# Nanobody design against ribosomal protein eL22-like 1

The target, ribosomal protein eL22-like 1 from Amniota: MAPQKDKKPKKSTWRFHLDLTHPVEDGIFDSGNFEQFLREKVKVNGKTGNLGNVVHIERLKNKITVVSEKQFSKRYLKYLTKKYLKKNNLRDWLRVVASDKETYELRYFQISQDEDGSESED

The starting nanobody, numbered sequentially along its chain: EVQLVESGGGLVQTGGSLRLSCTASGSLSDFLVMGWYRQVPGTQYELVAGIFLSGSTFYEDSVKGRFTISRDNAKNTLYLQMNSLKPEDTGMYYCAGYNSITRRNSWGQGTQVTVSS

The predicted pose of the binder on its target:
Amino acid sequence: MAPQKDKKPKKSTWRFHLDLTHPVEDGIFDSGNFEQFLREKVKVNGKTGNLGNVVHIERLKNKITVVSEKQFSKRYLKYLTKKYLKKNNLRDWLRVVASDKETYELRYFQISQDEDGSESED
Amino acid sequence: EVQLVESGGGLVQTGGSLRLSCTASGSLSDFLVMGWYRQVPGTQYELVAGIFLSGSTFYEDSVKGRFTISRDNAKNTLYLQMNSLKPEDTGMYYCAGYNSITRRNSWGQGTQVTVSS
Repeated sequence: MAPQKDKKPKKSTWRFHLDLTHPVEDGIFDSGNFEQFLREKVKVNGKTGNLGNVVHIERLKNKITVVSEKQFSKRYLKYLTKKYLKKNNLRDWLRVVASDKETYELRYFQISQDEDGSESED
Repeated sequence: EVQLVESGGGLVQTGGSLRLSCTASGSLSDFLVMGWYRQVPGTQYELVAGIFLSGSTFYEDSVKGRFTISRDNAKNTLYLQMNSLKPEDTGMYYCAGYNSITRRNSWGQGTQVTVSS
């Protein structure tokens, strides 16, 4: 049995990605508007609109990268993304899908058994 | 407000074909994406097929090769050609469109498709 070190996380930087390629190329999704939404809605110390040196949001091509110097969960990024989709009436067309451990992707809606399994919105 | 009206549903035998039509009260070019949804009562809506203004299409896996979505912008009409129909295709079929300028969805009232075994 291989030993695993049970140590407290010392991670000082959290990095997550959103791949918006398909919906942006199809014209249904405005990545610049979404980037602005994220800048306005991400909370730092319980307050929105105050990213400062703590949260960096970068857009390269049709991918957005969020880098945080404070604890920032992948699920929080999913939550904000779903909120944006709902605000823009895109929930009927797009869903947020994990493509790897640090990345979400927007895909067109497809019926799946798992869609309701991790409801933690609201 | 653009209205969408579906037609072409009906009763058909397994293996049969139907063509659904969805006529818009305005221009289809106002919709960046249009699609067909279906629902069996007591279940969730299922996106069956979609078509973008660019002409790109997508399909639910269970209908690939059997269903074809298309549109005729001159007639403001979206079509769904359904071939090789199965009993599990039974449901109420809805036309929908997303206008990216107004950020509004339009939905039709539905047309019933019943596939008898």

Nothing here was measured; all structures and all effects on binding are computed predictions.

## 1. V33→F/F58→L

The first design, V33→F/F58→L, was predicted to diminish binding relative to the starting nanobody, which remained the template for further changes. Binder V33 in CDR1 had rested against target W93, and binder F58 in CDR2 against target Y108. The variant could not be placed reliably, so its contacts were unknown. Phenylalanine may have been too bulky beside W93, but either change could have been responsible.

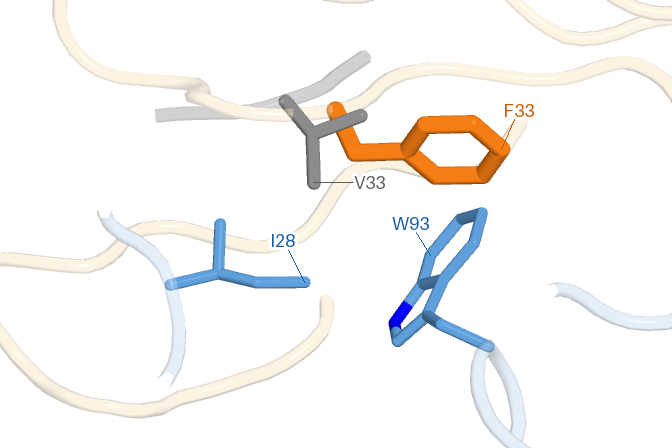
V33→F beside target I28 and W93, with the old side chain in gray, the new one in orange and target residues in blue. Only one of the repeated predictions is pictured each time, with dashes for its possible hydrogen bonds; the text counts only contacts that most of the models share.

## 2. V33→M/F52→Y

With V33→M/F52→Y, the modelled interaction got weaker. Methionine put a long, flexible chain where compact valine had met target W93. Tyrosine added a hydroxyl to the CDR2 ring that had lain against target D26 and Y108. No dependable pose emerged to show which addition was poorly tolerated, and neither was kept.

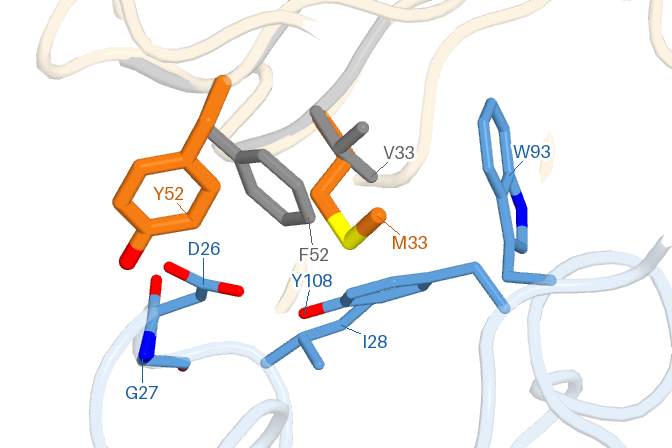
V33→M/F52→Y laid onto the earlier design's pose, near target D26, I28, W93 and Y108.

## 3. F58→H/A96→F

F58→H/A96→F was predicted to diminish binding. Histidine offered a smaller, more polar ring where the binder had touched target Y108, while phenylalanine greatly enlarged A96, a CDR3 residue in contact with target W93. An alanine already touching its partner may leave little room for a ring, although the pose was too uncertain to confirm crowding.

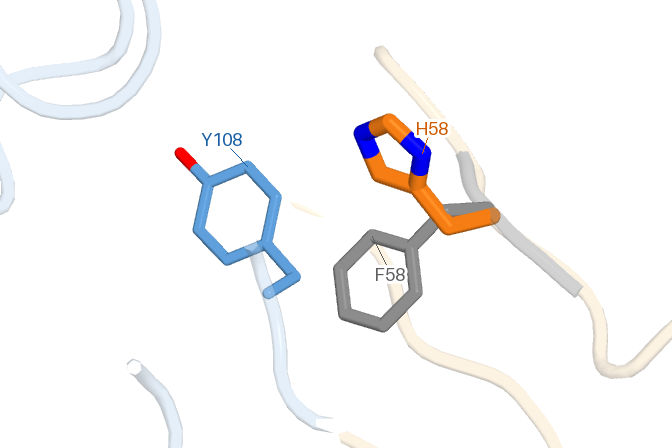
F58→H superimposed on the earlier design's pose, beside target Y108.

## 4. R103→W/N105→R

The modelled interaction weakened with the CDR3 changes R103→W/N105→R. In the template, binder R103 packed against and hydrogen-bonded to target N88, and its backbone bonded to target N89. Binder N105 made hydrogen bonds to target W93 and the backbone of N89. The larger replacements probably disturbed this polar network, but their arrangement could not be predicted with confidence.

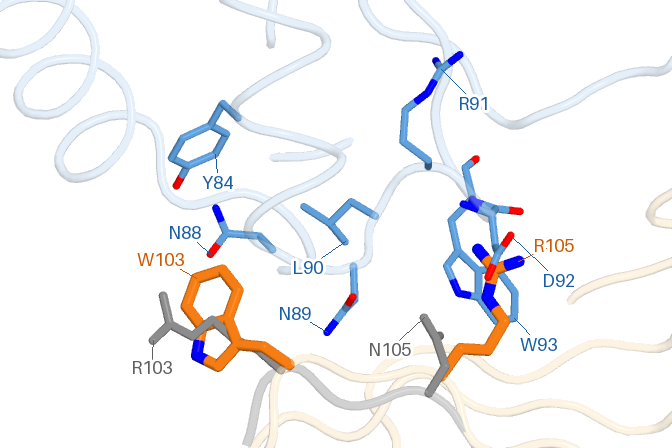
R103→W/N105→R laid onto the earlier design's pose, with target residues including N88, N89, D92 and W93.

## 5. F52→P/F58→I

F52→P/F58→I was predicted to boost binding, and this design became the template. Both CDR2 positions kept their partners: P52 lay against target D26 and Y108, and I58 against Y108. Aromatic rings were therefore not required at these binder positions. The smaller nonpolar residues may have fitted more comfortably, or proline may have steadied the loop, but the unchanged contacts did not explain the gain.

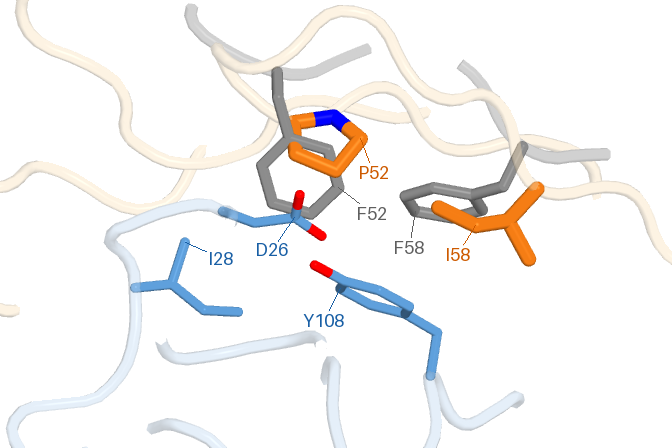
F52→P/F58→I near target D26, I28 and Y108.

## 6. S54→N/N105→D

On the new template, S54→N/N105→D made the modelled interaction much weaker. Binder S54 in CDR2 had touched and hydrogen-bonded to target D26, while binder N105 had bonded to target N89 and W93. No reliable pose was found for the variant. Aspartate resembles asparagine in shape, but its charged side chain cannot donate a hydrogen bond to a backbone carbonyl and might be repelled by nearby target D92. That was a plausible cause, though the change at 54 could have contributed.

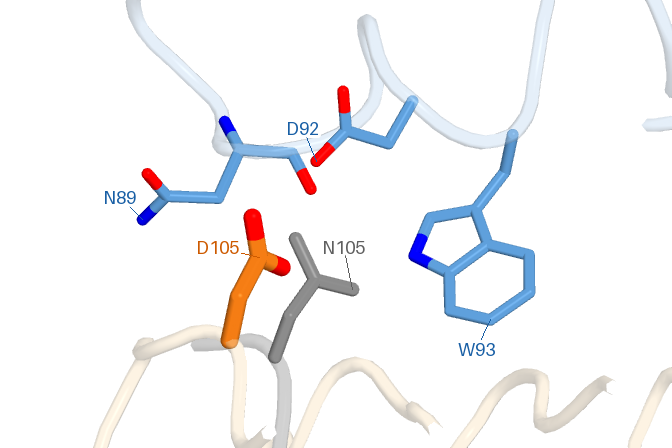
N105→D among target N89, D92 and W93.

## 7. M34→Q

Predicted binding stayed about the same with M34→Q, which was not carried forward. This CDR1 residue only grazed target W93, whether methionine or glutamine, so its polarity probably mattered little to the interface. Elsewhere, binder P52 lost its contact with target Y108 at no evident cost.

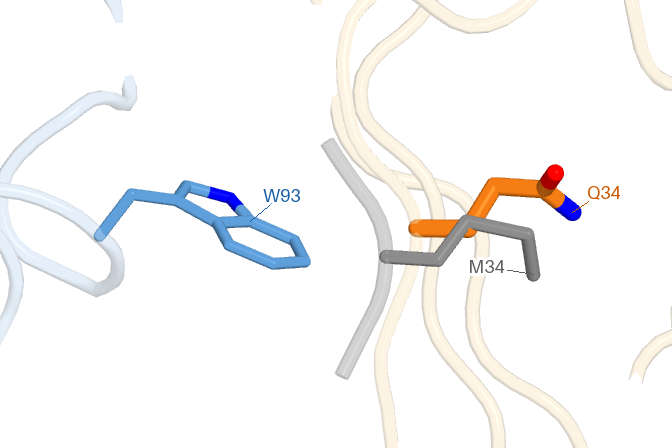
M34→Q near target W93.

## 8. G35→S

The single change G35→S was predicted to diminish binding sharply. Like its neighbour M34, binder G35 had made only marginal contact with target W93, yet this variant had no trustworthy pose. Glycine has no side chain, and the space it left may have been needed for the tryptophan ring or for the nanobody's own packing. A faint contact did not mean that a position was free to vary.

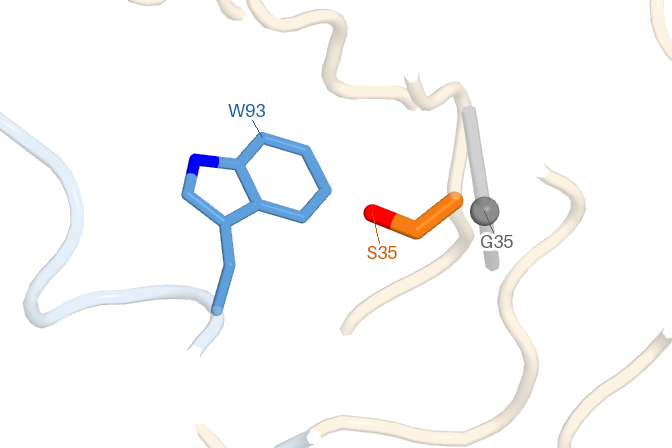
G35→S beside target W93.

## 9. N105→R

With N105→R alone, the modelled interaction became far weaker. Asparagine's short amide, able both to donate and to accept hydrogen bonds, had linked the binder to target W93 and the backbone of N89. Arginine is much longer and positively charged, and probably could not reproduce that geometry. Although the new contacts remained unresolved, this design showed that a change at 105 was enough to cause a large predicted loss.

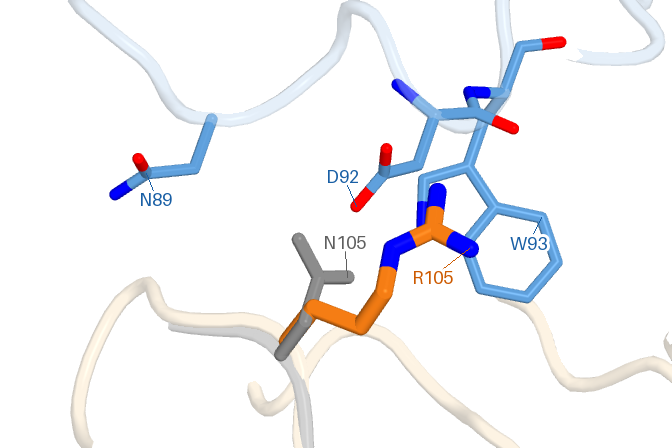
N105→R superimposed on the earlier design's pose, near target N89, D92 and W93.

## 10. S54→G/S56→N

S54→G/S56→N left the modelled interaction essentially unchanged, and the template was retained. Glycine at binder position 54 gave up the hydrogen bond to target D26, while asparagine at 56 formed one where serine had scarcely reached it. Binder P52 also slipped away from target Y108. The bond had in effect moved along CDR2, and loss and gain may have cancelled.

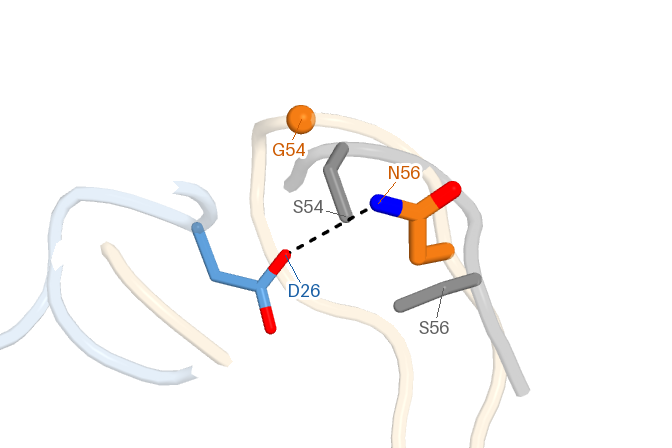
S54→G/S56→N around target D26.

## 11. L32→F/V33→P

The CDR1 pair L32→F/V33→P was predicted to have little net effect on binding and was not adopted. Binder F32 kept leucine's contact with target I28 but lost G27. Binder P33 kept target W93, lost I28, and reached Y108 and F109. In CDR2, L53 replaced P52 against target D26, and I58 gained target F109. The packing seemed to have been redistributed without being improved.

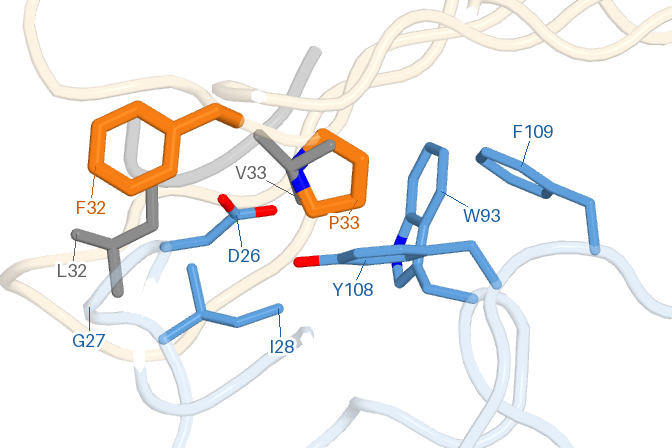
L32→F/V33→P with target residues including G27, I28, W93, Y108 and F109.

## 12. Y98→M/N105→D

Y98→M/N105→D gave a weaker modelled interaction. Binder Y98 in CDR3 had lain against target N89, L90 and W93 while hydrogen-bonding to the backbone of N88. Methionine has neither the ring nor the hydroxyl, and aspartate again removed the side-chain donor at binder position 105. With both altered and no credible pose, the loss could not be assigned to one of them.

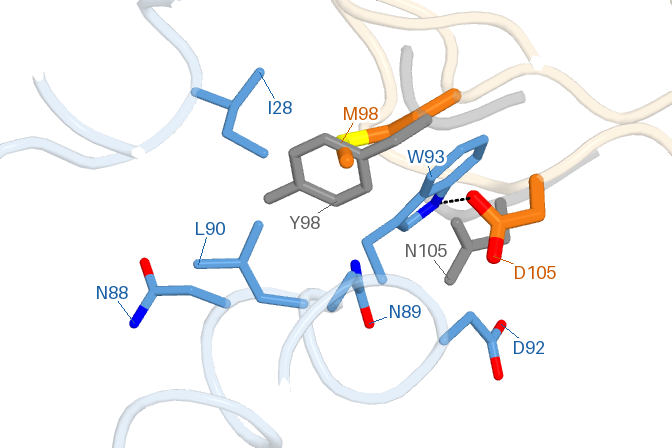
Y98→M/N105→D with target residues including N88, N89, L90 and W93.

## 13. Y98→V

Y98→V was predicted to diminish binding greatly. The variant's position on the target was uncertain, but valine was probably too short to cover target N89, L90 and W93, and its side chain could not bond to the backbone of N88. Hydrophobic character alone appeared insufficient where tyrosine had supplied reach, a flat face and a polar tip.

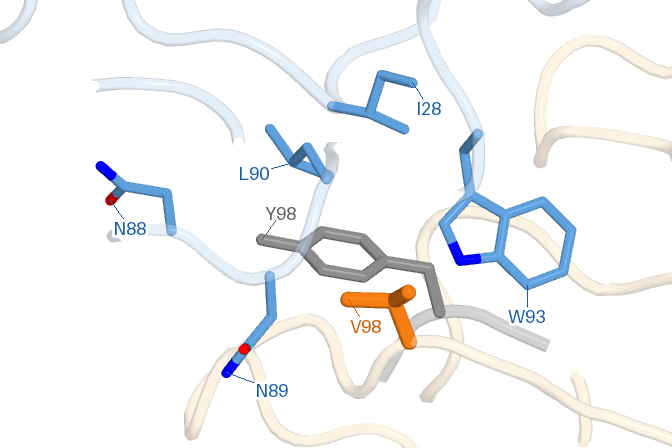
Y98→V near target I28, N88, N89, L90 and W93.

## 14. G97→F/N105→I

After G97→F/N105→I, the modelled interaction was much weaker. Binder G97 in CDR3 had only brushed target W93, and a large ring there may have crowded the interface or distorted the loop. Isoleucine at 105 could not make asparagine's side-chain hydrogen bonds to target N89 and W93. No convincing complex was obtained, and either change might have sufficed.

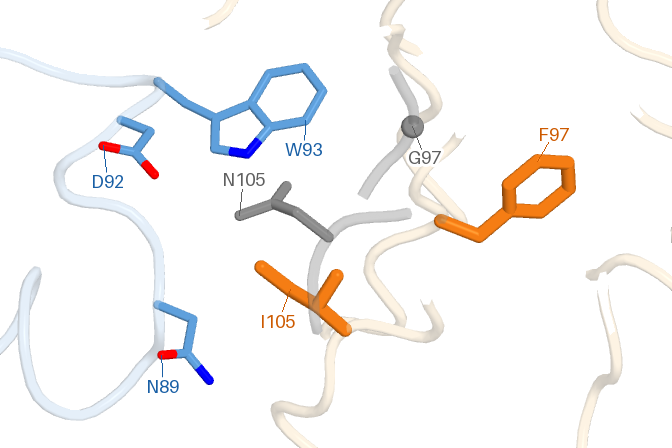
G97→F/N105→I beside target N89, D92 and W93.

## 15. S54→T/S56→R

With S54→T/S56→R, the modelled interaction got stronger, and both changes entered the template. Binder R56 formed a salt bridge with target D26, which serine had hardly touched. Binder T54 still packed against D26 but lacked the former hydrogen bond, and binder P52 lost target Y108. Charge pairing was the likeliest source of the gain, consistent with the lack of benefit from neutral N56 in design 10, although arginine was not tested alone.

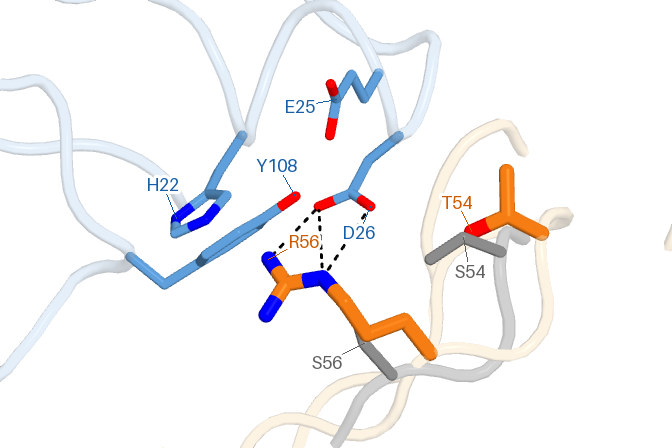
S54→T/S56→R near target H22, E25, D26 and Y108.

## 16. V33→I

V33→I was predicted to boost binding further and was kept. Isoleucine preserved valine's contacts with target I28 and W93 and extended to Y108, while binder I58 gained target F109. One extra carbon on a similarly branched side chain probably filled spare space. Phenylalanine and methionine may have had the wrong shape for this site, though both had been tested alongside other changes. Proline, in the neutral design 11, had reached Y108 but given up I28.

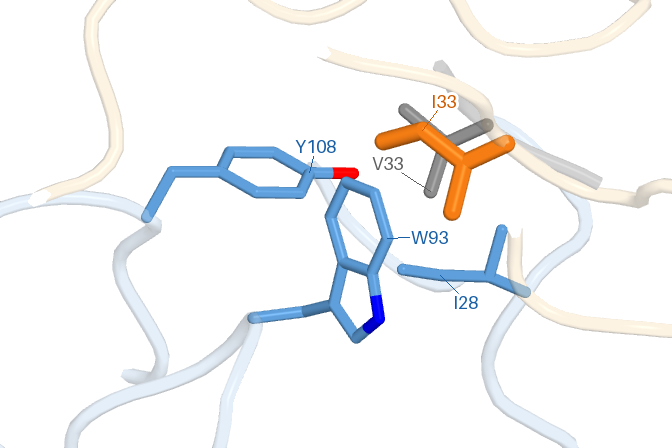
V33→I among target I28, W93 and Y108.

## The resulting nanobody

Design 16 was the best overall, carrying V33→I/F52→P/S54→T/S56→R/F58→I. Its modelled interaction was far stronger than that of the starting nanobody, and its interface was predicted with confidence.

Its sequence: EVQLVESGGGLVQTGGSLRLSCTASGSLSDFLIMGWYRQVPGTQYELVAGIPLTGRTIYEDSVKGRFTISRDNAKNTLYLQMNSLKPEDTGMYYCAGYNSITRRNSWGQGTQVTVSS

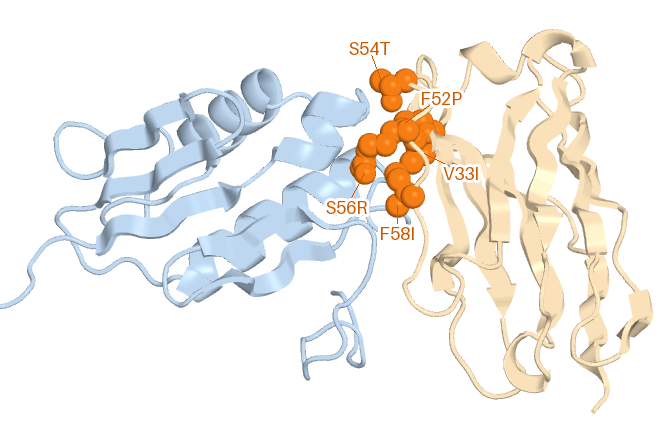
The whole final complex, with the target in pale blue, the binder in pale orange and side chains that differ from the start as orange spheres.

## What this target wants from a binder

The predictions favored close nonpolar packing around target W93, supplied by binder I33, A96 and Y98 together with framework Y37 and L47. Isoleucine suited position 33, where it also reached target I28 and Y108. The framework contributed further: Y37 bonded to the backbone of target D92, W107 packed against that residue, and E60 met target F109.

In CDR3, the predictions favored keeping tyrosine at 98 and asparagine at 105, which hydrogen-bonded to the target backbone at N88 and N89, respectively, with N105 also bonding to target W93. In CDR2, they favored proline at 52 paired with isoleucine at 58, the latter against target Y108 and F109, and a positive arginine at 56, accompanied by threonine at 54, facing target D26.

The clearest changes to avoid were serine at binder position 35, valine at 98 and arginine at 105, each of which alone greatly diminished predicted binding. Every design that replaced N105 or Y98 fared worse. Bulky aromatic residues at 33, 96, 97 and 103 also looked unfavorable, though that evidence came only from paired changes.